The target is spore-associated protein A from Actinomycetes, possibly a single domain of it. Its binding site is a face of strands rich in aromatic side chains, bordered by loops that carry charged residues.

Target sequence: MLAATTVTALAAGAGTSVAAPAGPTAAYNHECGAGYAQVNQVPIPGRGAVFLTYNAATGKNCVVTKRNTSTGARLWVGSWIQRDKDVKSKQEQYGLFTSYAGPVYLDAKGKCVDWGGEIDGYVVARYKTNCGAFAPAATGRQAH

The starting design is a 93-residue helical minibinder: SGDEFREVMRKMSEEEREKAHELLHQFHNSLQELRANEEPLSPDQEAVMEKIIDKMPPELHSPFLDYLENFFENEGYSEPIRESILEIIRKRM

Predicted complex (target, then binder):
Amino acid sequence: MLAATTVTALAAGAGTSVAAPAGPTAAYNHECGAGYAQVNQVPIPGRGAVFLTYNAATGKNCVVTKRNTSTGARLWVGSWIQRDKDVKSKQEQYGLFTSYAGPVYLDAKGKCVDWGGEIDGYVVARYKTNCGAFAPAATGRQAH
Amino acid sequence: SGDEFREVMRKMSEEEREKAHELLHQFHNSLQELRANEEPLSPDQEAVMEKIIDKMPPELHSPFLDYLENFFENEGYSEPIRESILEIIRKRM
């Protein structure tokens, strides 16, 4: 009687190695300067994030795109912002950077903004966001 | 996938890569202006996109087509715009 040969299938993914953490996720750290508080963000998965900030005293937004690392080879990084659908208002900074692009500033008090960024050819954008708070004396809550 | 495009870019010198990224940036800016369009490119719009694409070294066209197909999967452009753009590149291959 021949014993049936059982083929043990190695399950793909069973006991898969845990990928090393990609390192810390980028966080906004005052790159826009005094008075600017983060009001939004969009991740660039595994690479960094784009941060939208607002200064309630001036009514200006600011965008930075920040890599997860601040060392190593320079990569193409960019930040941009415009008032919604107002391409003539666009402010941007692109170039080869090790850490971040921006800050870029725009007066968008009471207006929606289109904004975004790029790291190494990975592009993200948000449109018609942070359309402003019309409430005077906002207590530092997101206004734009 | 876009992997071939990124690999070709990675092999460029820093100066060449910066120029290629500047062209890609011009392309994305021009494409962004078409975001609300629901019809195929007009002849004038097509000419703008053709000029940018024609500045690319021809060996980048095939990887760029693949890159754009992946890009369009995650963006809200209408089918006529997507197909107009992709066709410009296909005609050059």

All structures and binding effects described here are model predictions, not experimental findings.

The binder's second helix makes most of the starting interface. At one end, E14 forms a salt bridge with target R74 and, with E18, rests against target L96. In the middle, H21 and E22 lie against target W76, H25 hydrogen-bonds to target E92 beside Y94, and H28 meets target V123. Farther along, N29 hydrogen-bonds to target K90, Q32 reaches target W80, K90 and Y127, and R35 also leans on Y127. From the first and fourth helices, R6 and Y67 engage target Y122 and G121, respectively.

Each step mutates the working design, the best so far, and is compared with it. Mutations always refer to the binder.

Step 1, L24→E, is predicted to be helpful. The leucine in the second helix only grazes target E118, and the glutamate puts a negative charge near that acidic residue, which would normally be unfavorable. Binder R6 gains a contact with target D120, but the contacts do not clearly explain the improvement. E24 enters the working design.

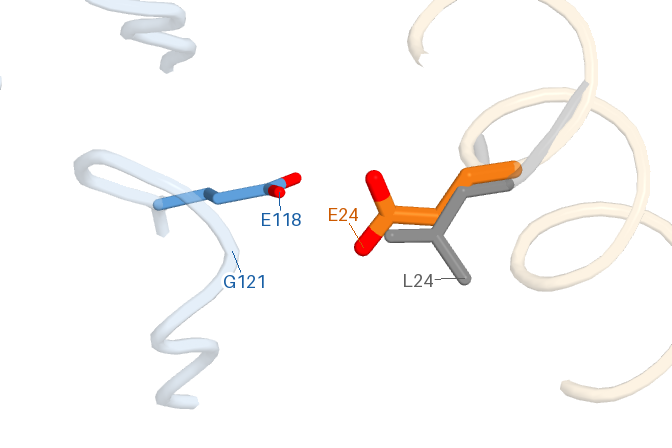
L24→E near target E118 and G121, with the old side chain in gray, the new one in orange and target residues in blue. These views use one predicted model apiece and draw its polar contacts as dashes; the text counts only contacts that most of the models share.

Step 2, E22→Y + Q32→I, ranks far worse. Tyrosine hardly reaches target W76, which the glutamate lay against. Isoleucine keeps contact with target W80 but gives up Y127 and the hydrogen bonds to K90 and Y127, as might be expected of a short, branched, nonpolar side chain. Either mutation could be responsible, and both are dropped.

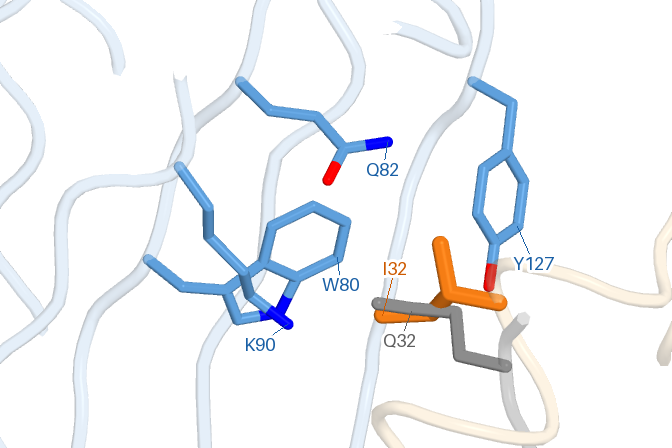
Q32→I with target W80, Q82, K90 and Y127.

Step 3, H21→M, is predicted to be highly damaging. The histidine sits against target W76, whereas the methionine variant cannot be placed reliably on the target. A flexible chain may be a poor substitute for a flat, polar ring beside the tryptophan. H21 stays.

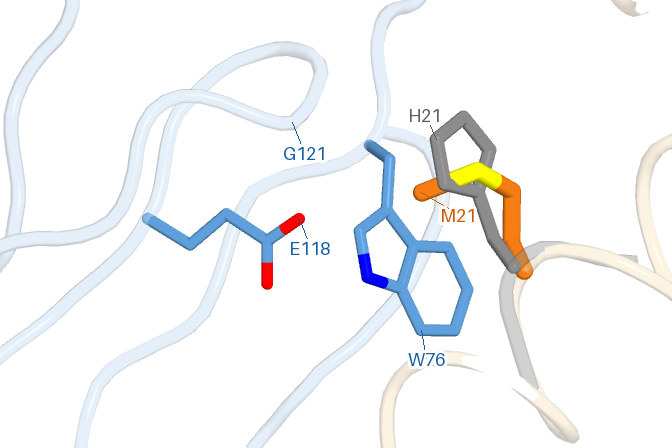
H21→M laid onto the earlier design's pose, with target W76, E118 and G121.

Step 4, E14→I + Q32→M, is expected to hurt badly. Isoleucine loses both the salt bridge to target R74 and the contact with L96. Methionine still lies against target W80 and Y127 but without the glutamine's hydrogen bonds, and binder R6 leaves target D120. Polar interactions disappear at both ends of the helix, so the cost cannot be assigned to one. Neither mutation is kept.

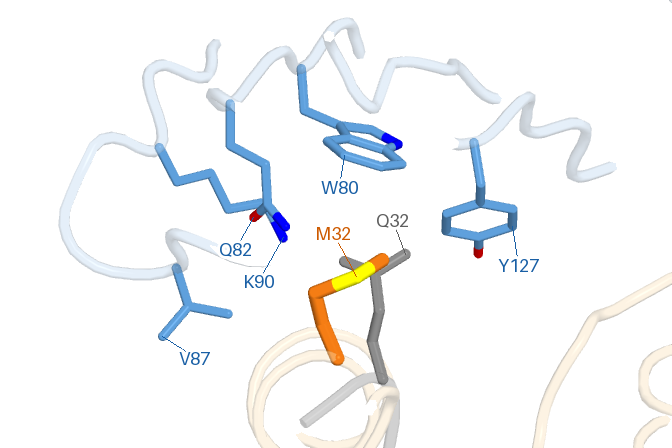
Q32→M with target W80, Q82, V87, K90 and Y127.

Step 5, R6→Q + E22→Q, ranks far below the working design. The arginine had touched target D120 and Y122, hydrogen-bonding to the latter, and the glutamate had rested on target W76. With both charges replaced by amides, no dependable binding arrangement emerges. The pair is discarded without showing which position matters more.

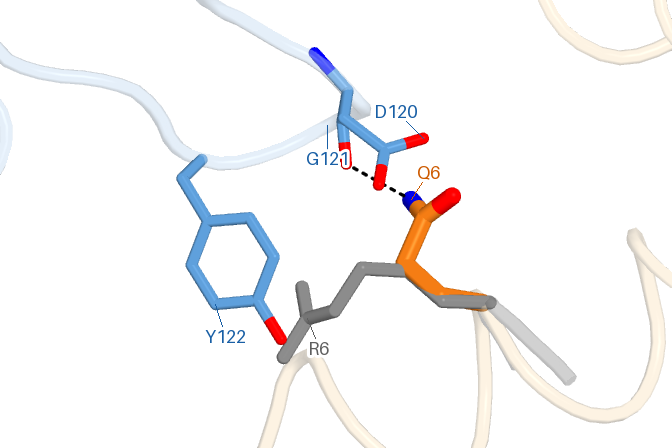
R6→Q with target D120, G121 and Y122.

Step 6, E14→L, is predicted to be very harmful. Leucine preserves the contact with target L96 but cannot pair with R74, and far along the helix, binder Q32 loses its hydrogen bond to target Y127. As with isoleucine in step 4, the salt bridge is gone, which suggests that position 14 is valuable for its charge and that nonpolar contact is not enough. E14 remains.

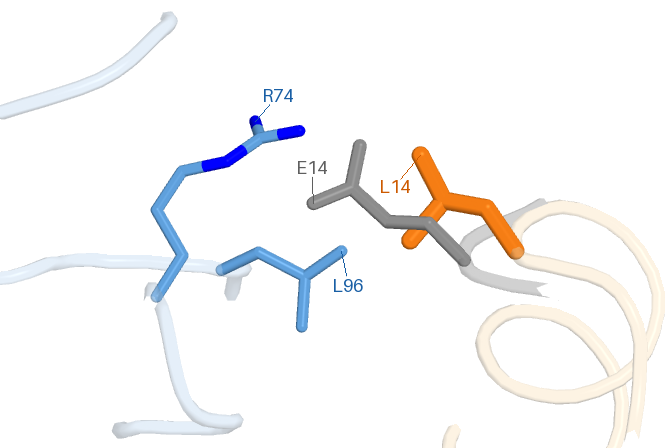
E14→L with target R74 and L96.

Step 7, D3→M, also ranks much worse. The aspartate in the first helix only brushes target Y122, and methionine finds no stable partner. The binder shifts: R6 gains target G121, but E14 leaves target L96, and Q32 loses target W80 and its hydrogen bond to Y127. An aspartate near the start of a helix can stabilize it, so the effect may be indirect. D3 is retained.

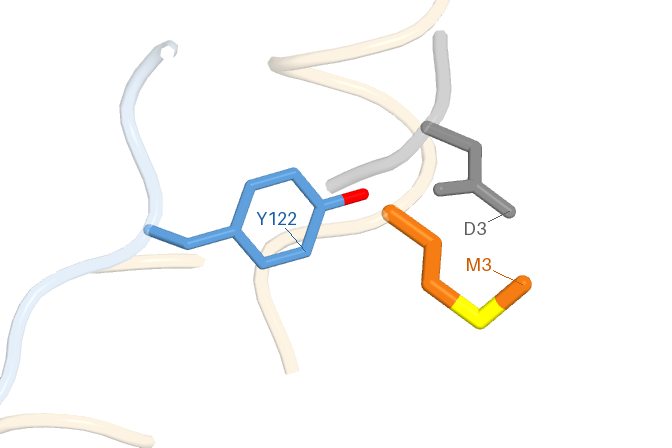
D3→M near target Y122.

Step 8, E33→D + Y67→Q, is expected to be severely damaging. E33 had rested against target V87, and Y67 had hydrogen-bonded to the backbone of target G121. Both replacements are shorter and may fall short of these partners, but the modelled complex is too uncertain to tell. Both are set aside.

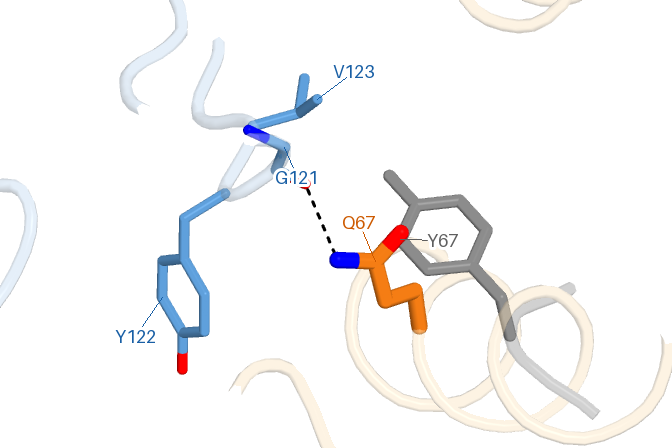
Y67→Q with target G121, Y122 and V123.

Step 9, Q32→R, is predicted to be advantageous. Arginine keeps the contacts with target W80 and Y127, although it loses the glutamine's hydrogen bonds and brings a positive charge near target K90. Its long chain and flat, cationic end suit aromatic rings, which may outweigh the repulsion. Those hydrogen bonds therefore seem dispensable, and their loss alone need not explain steps 2 and 4. R32 joins E24 in the working design.

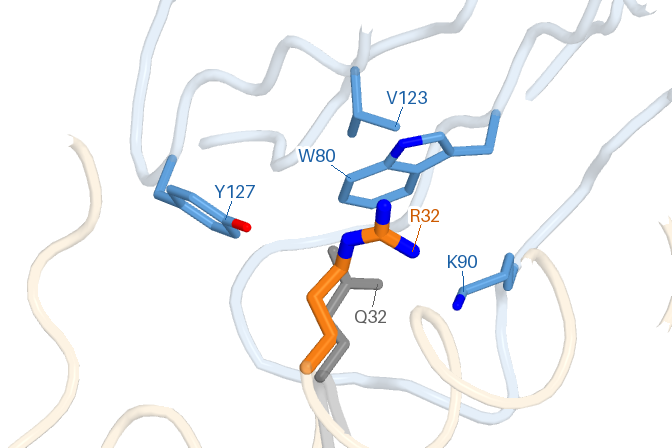
Q32→R with target W80, K90, V123 and Y127.

Step 10, E24→K + H25→F, is expected to hurt considerably. Lysine removes the like-charge pairing with target E118 and hydrogen-bonds to the backbone of G121. Phenylalanine touches target E92, Y94 and E118 but cannot make the histidine's hydrogen bond to E92. Elsewhere, binder E22 gains a hydrogen bond and contact with target Y94, while H28 loses target V123 and Y67 its bond to G121. The new contacts apparently do not make up for the old ones, and the pair is rejected.

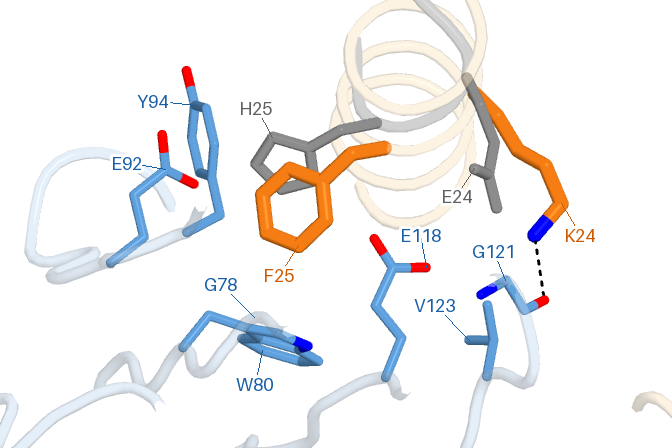
E24→K + H25→F with target W80, E92, Y94, E118, G121 and V123.

Step 11, R17→E + N29→M, ranks far worse. R17 had only skimmed target R74 and L96, while N29 had hydrogen-bonded to target K90 and E92. The variant has no trustworthy placement. Losing an amide that can serve both charged residues is a plausible cause, but the charge reversal at 17 could contribute too. Neither is carried forward.

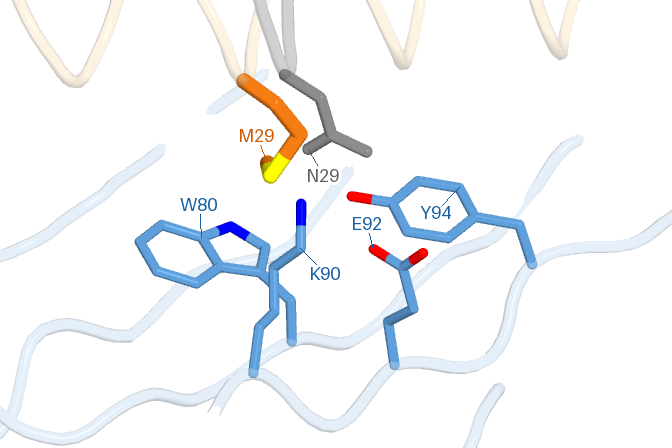
N29→M with target W80, K90, E92 and Y94.

Step 12, H21→S + F71→M, is predicted to be strongly harmful. The binder adopts a different pose, in which serine lacks the histidine's contact with target W76 and only grazes G121. In the fourth helix, position 71 trades a faint contact with target V123 for one with Y127. Two rings are removed together, so their effects cannot be separated, and the working design is unchanged.

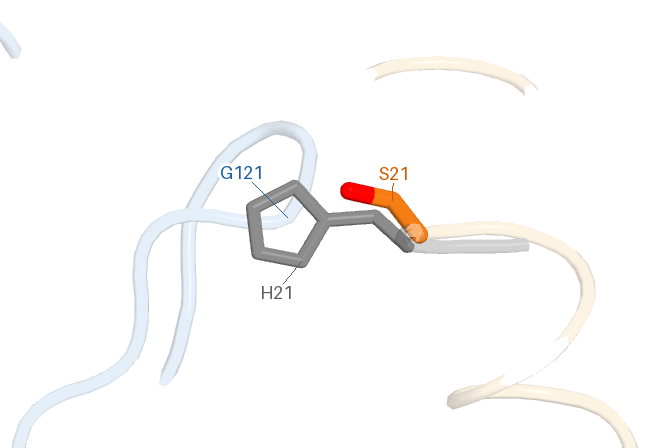
H21→S near target G121, with the old binder laid onto the new pose.

Step 13, E24→S, is predicted to be harmless, ranking about level with the working design. Serine makes no lasting target contact, and binder D3 gains a hydrogen bond to target Y122. Removing the charge near target E118 brings no clear benefit, so the repulsion seems mild and the glutamate itself inessential. E24 stays.

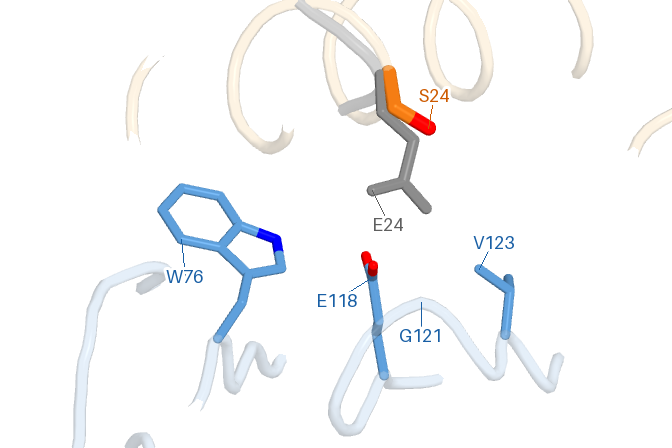
E24→S with target W76, E118, G121 and V123.

Step 14, H21→Q, ranks much worse. Glutamine can mimic some of histidine's hydrogen bonding, yet the variant fails to settle convincingly on the target. Together with the methionine result, this suggests that the ring against target W76 supplies something that neither polarity nor similar size replaces. H21 is kept.

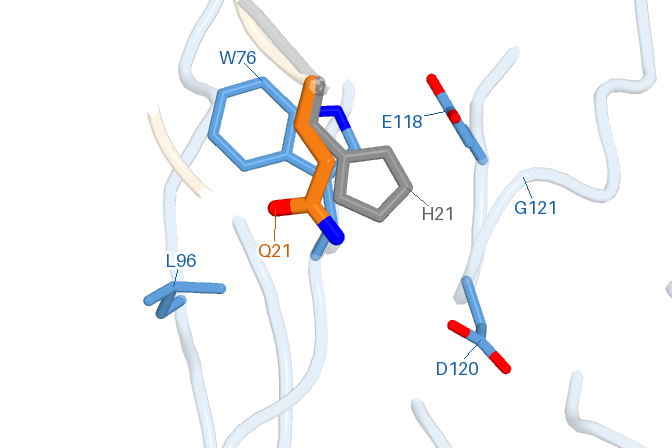
H21→Q laid onto the earlier design's pose, with target W76, L96, E118, D120 and G121.

Step 15, R6→F, is predicted to be tolerated, with essentially no change in rank. Phenylalanine gives up the hydrogen bond to target Y122 but lies against that residue and G121. A large side chain covering this spot may be sufficient, with or without a charge. With nothing gained, the working design keeps R6.

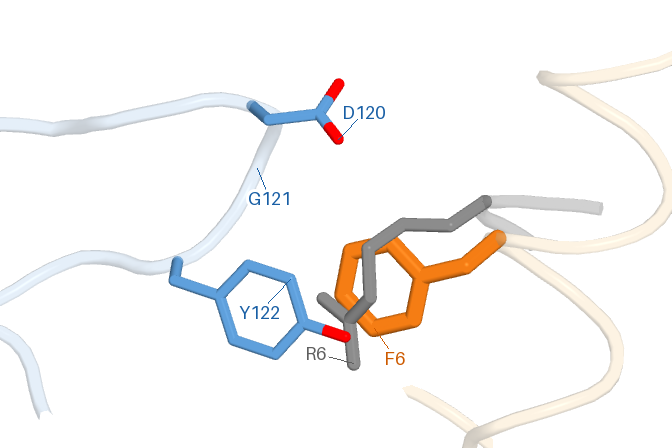
R6→F with target D120, G121 and Y122.

Step 16, R17→Y + E18→A, is expected to help. Where arginine only skimmed target R74 and L96, tyrosine nestles against L75, W76 and L96 and hydrogen-bonds to both D120 and the backbone of W76. Alanine keeps the glutamate's contact with target L96 but loses W76. A ring tipped with a hydroxyl suits this mixed nonpolar and polar patch, making Y17 the likelier source of the gain, though neither mutation is tested alone. Both enter the working design.

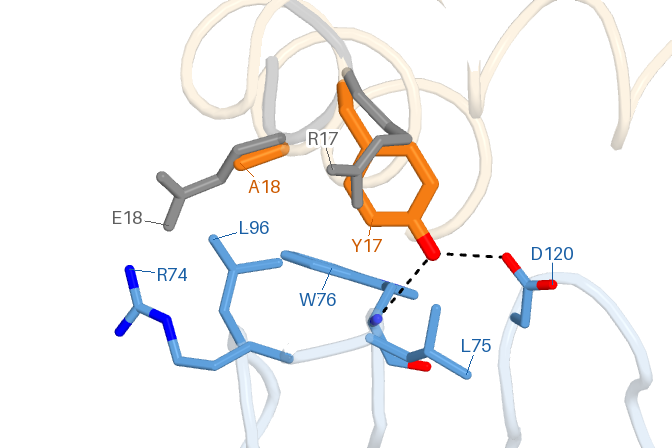
R17→Y + E18→A with target R74, L75, W76, L96 and D120.

Step 17, H21→S, ranks worse. The histidine now touches target D120 as well as W76, and serine retains only W76, probably because it is too small to span both. The penalty is milder than in step 12, perhaps because F71 is intact or because Y17 now helps hold this region. H21 remains.

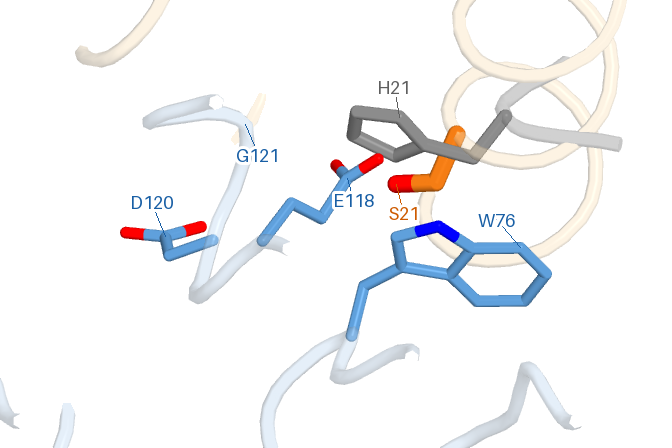
H21→S with target W76, E118, D120 and G121.

The best design is the one from step 16, carrying R17→Y + E18→A + L24→E + Q32→R. It ranks far better than the start, and its interface is predicted with confidence.

Final sequence: SGDEFREVMRKMSEEEYAKAHELEHQFHNSLRELRANEEPLSPDQEAVMEKIIDKMPPELHSPFLDYLENFFENEGYSEPIRESILEIIRKRM

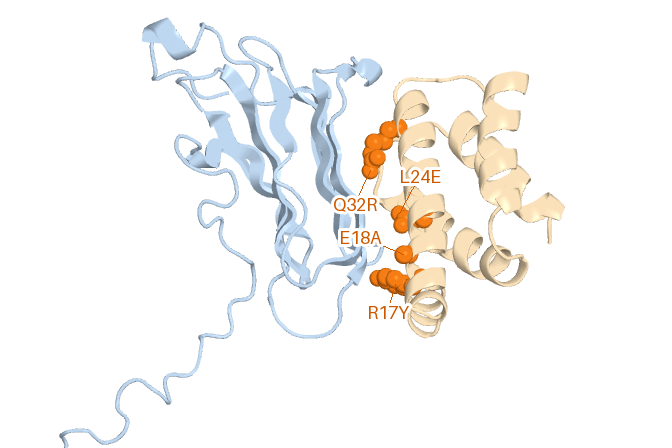
The whole final complex, with the target in pale blue, the binder in pale orange and side chains that differ from the start as orange spheres.

The predictions favor a helix laid along the target's aromatic face and anchored around W76. The clearest preferences are for histidine at binder position 21, against target W76 and D120, and glutamate at 14, paired with target R74. Tyrosine at 17, introduced with alanine at 18, fills the patch by target L75, W76 and L96. At the other end, arginine is favored at 32, against target W80, while R35 covers target Y127.

Binder H25, N29 and Y67 supply hydrogen bonds to target E92, K90 and the G121 backbone. They are worth keeping, as are E22 and E33, although each was changed only alongside another mutation. There is more freedom at position 6, which accepts arginine or phenylalanine against target Y122, and at 24, which accepts glutamate or serine.

The predictions argue against methionine, glutamine or serine at 21, nonpolar replacements at 14, and methionine at 3. Despite the site's many aromatic residues, trading the binder's polar side chains for purely hydrophobic ones never improves the ranking in these steps, while a nearby like charge, at 24 or 32, is not by itself a reason to reject a design.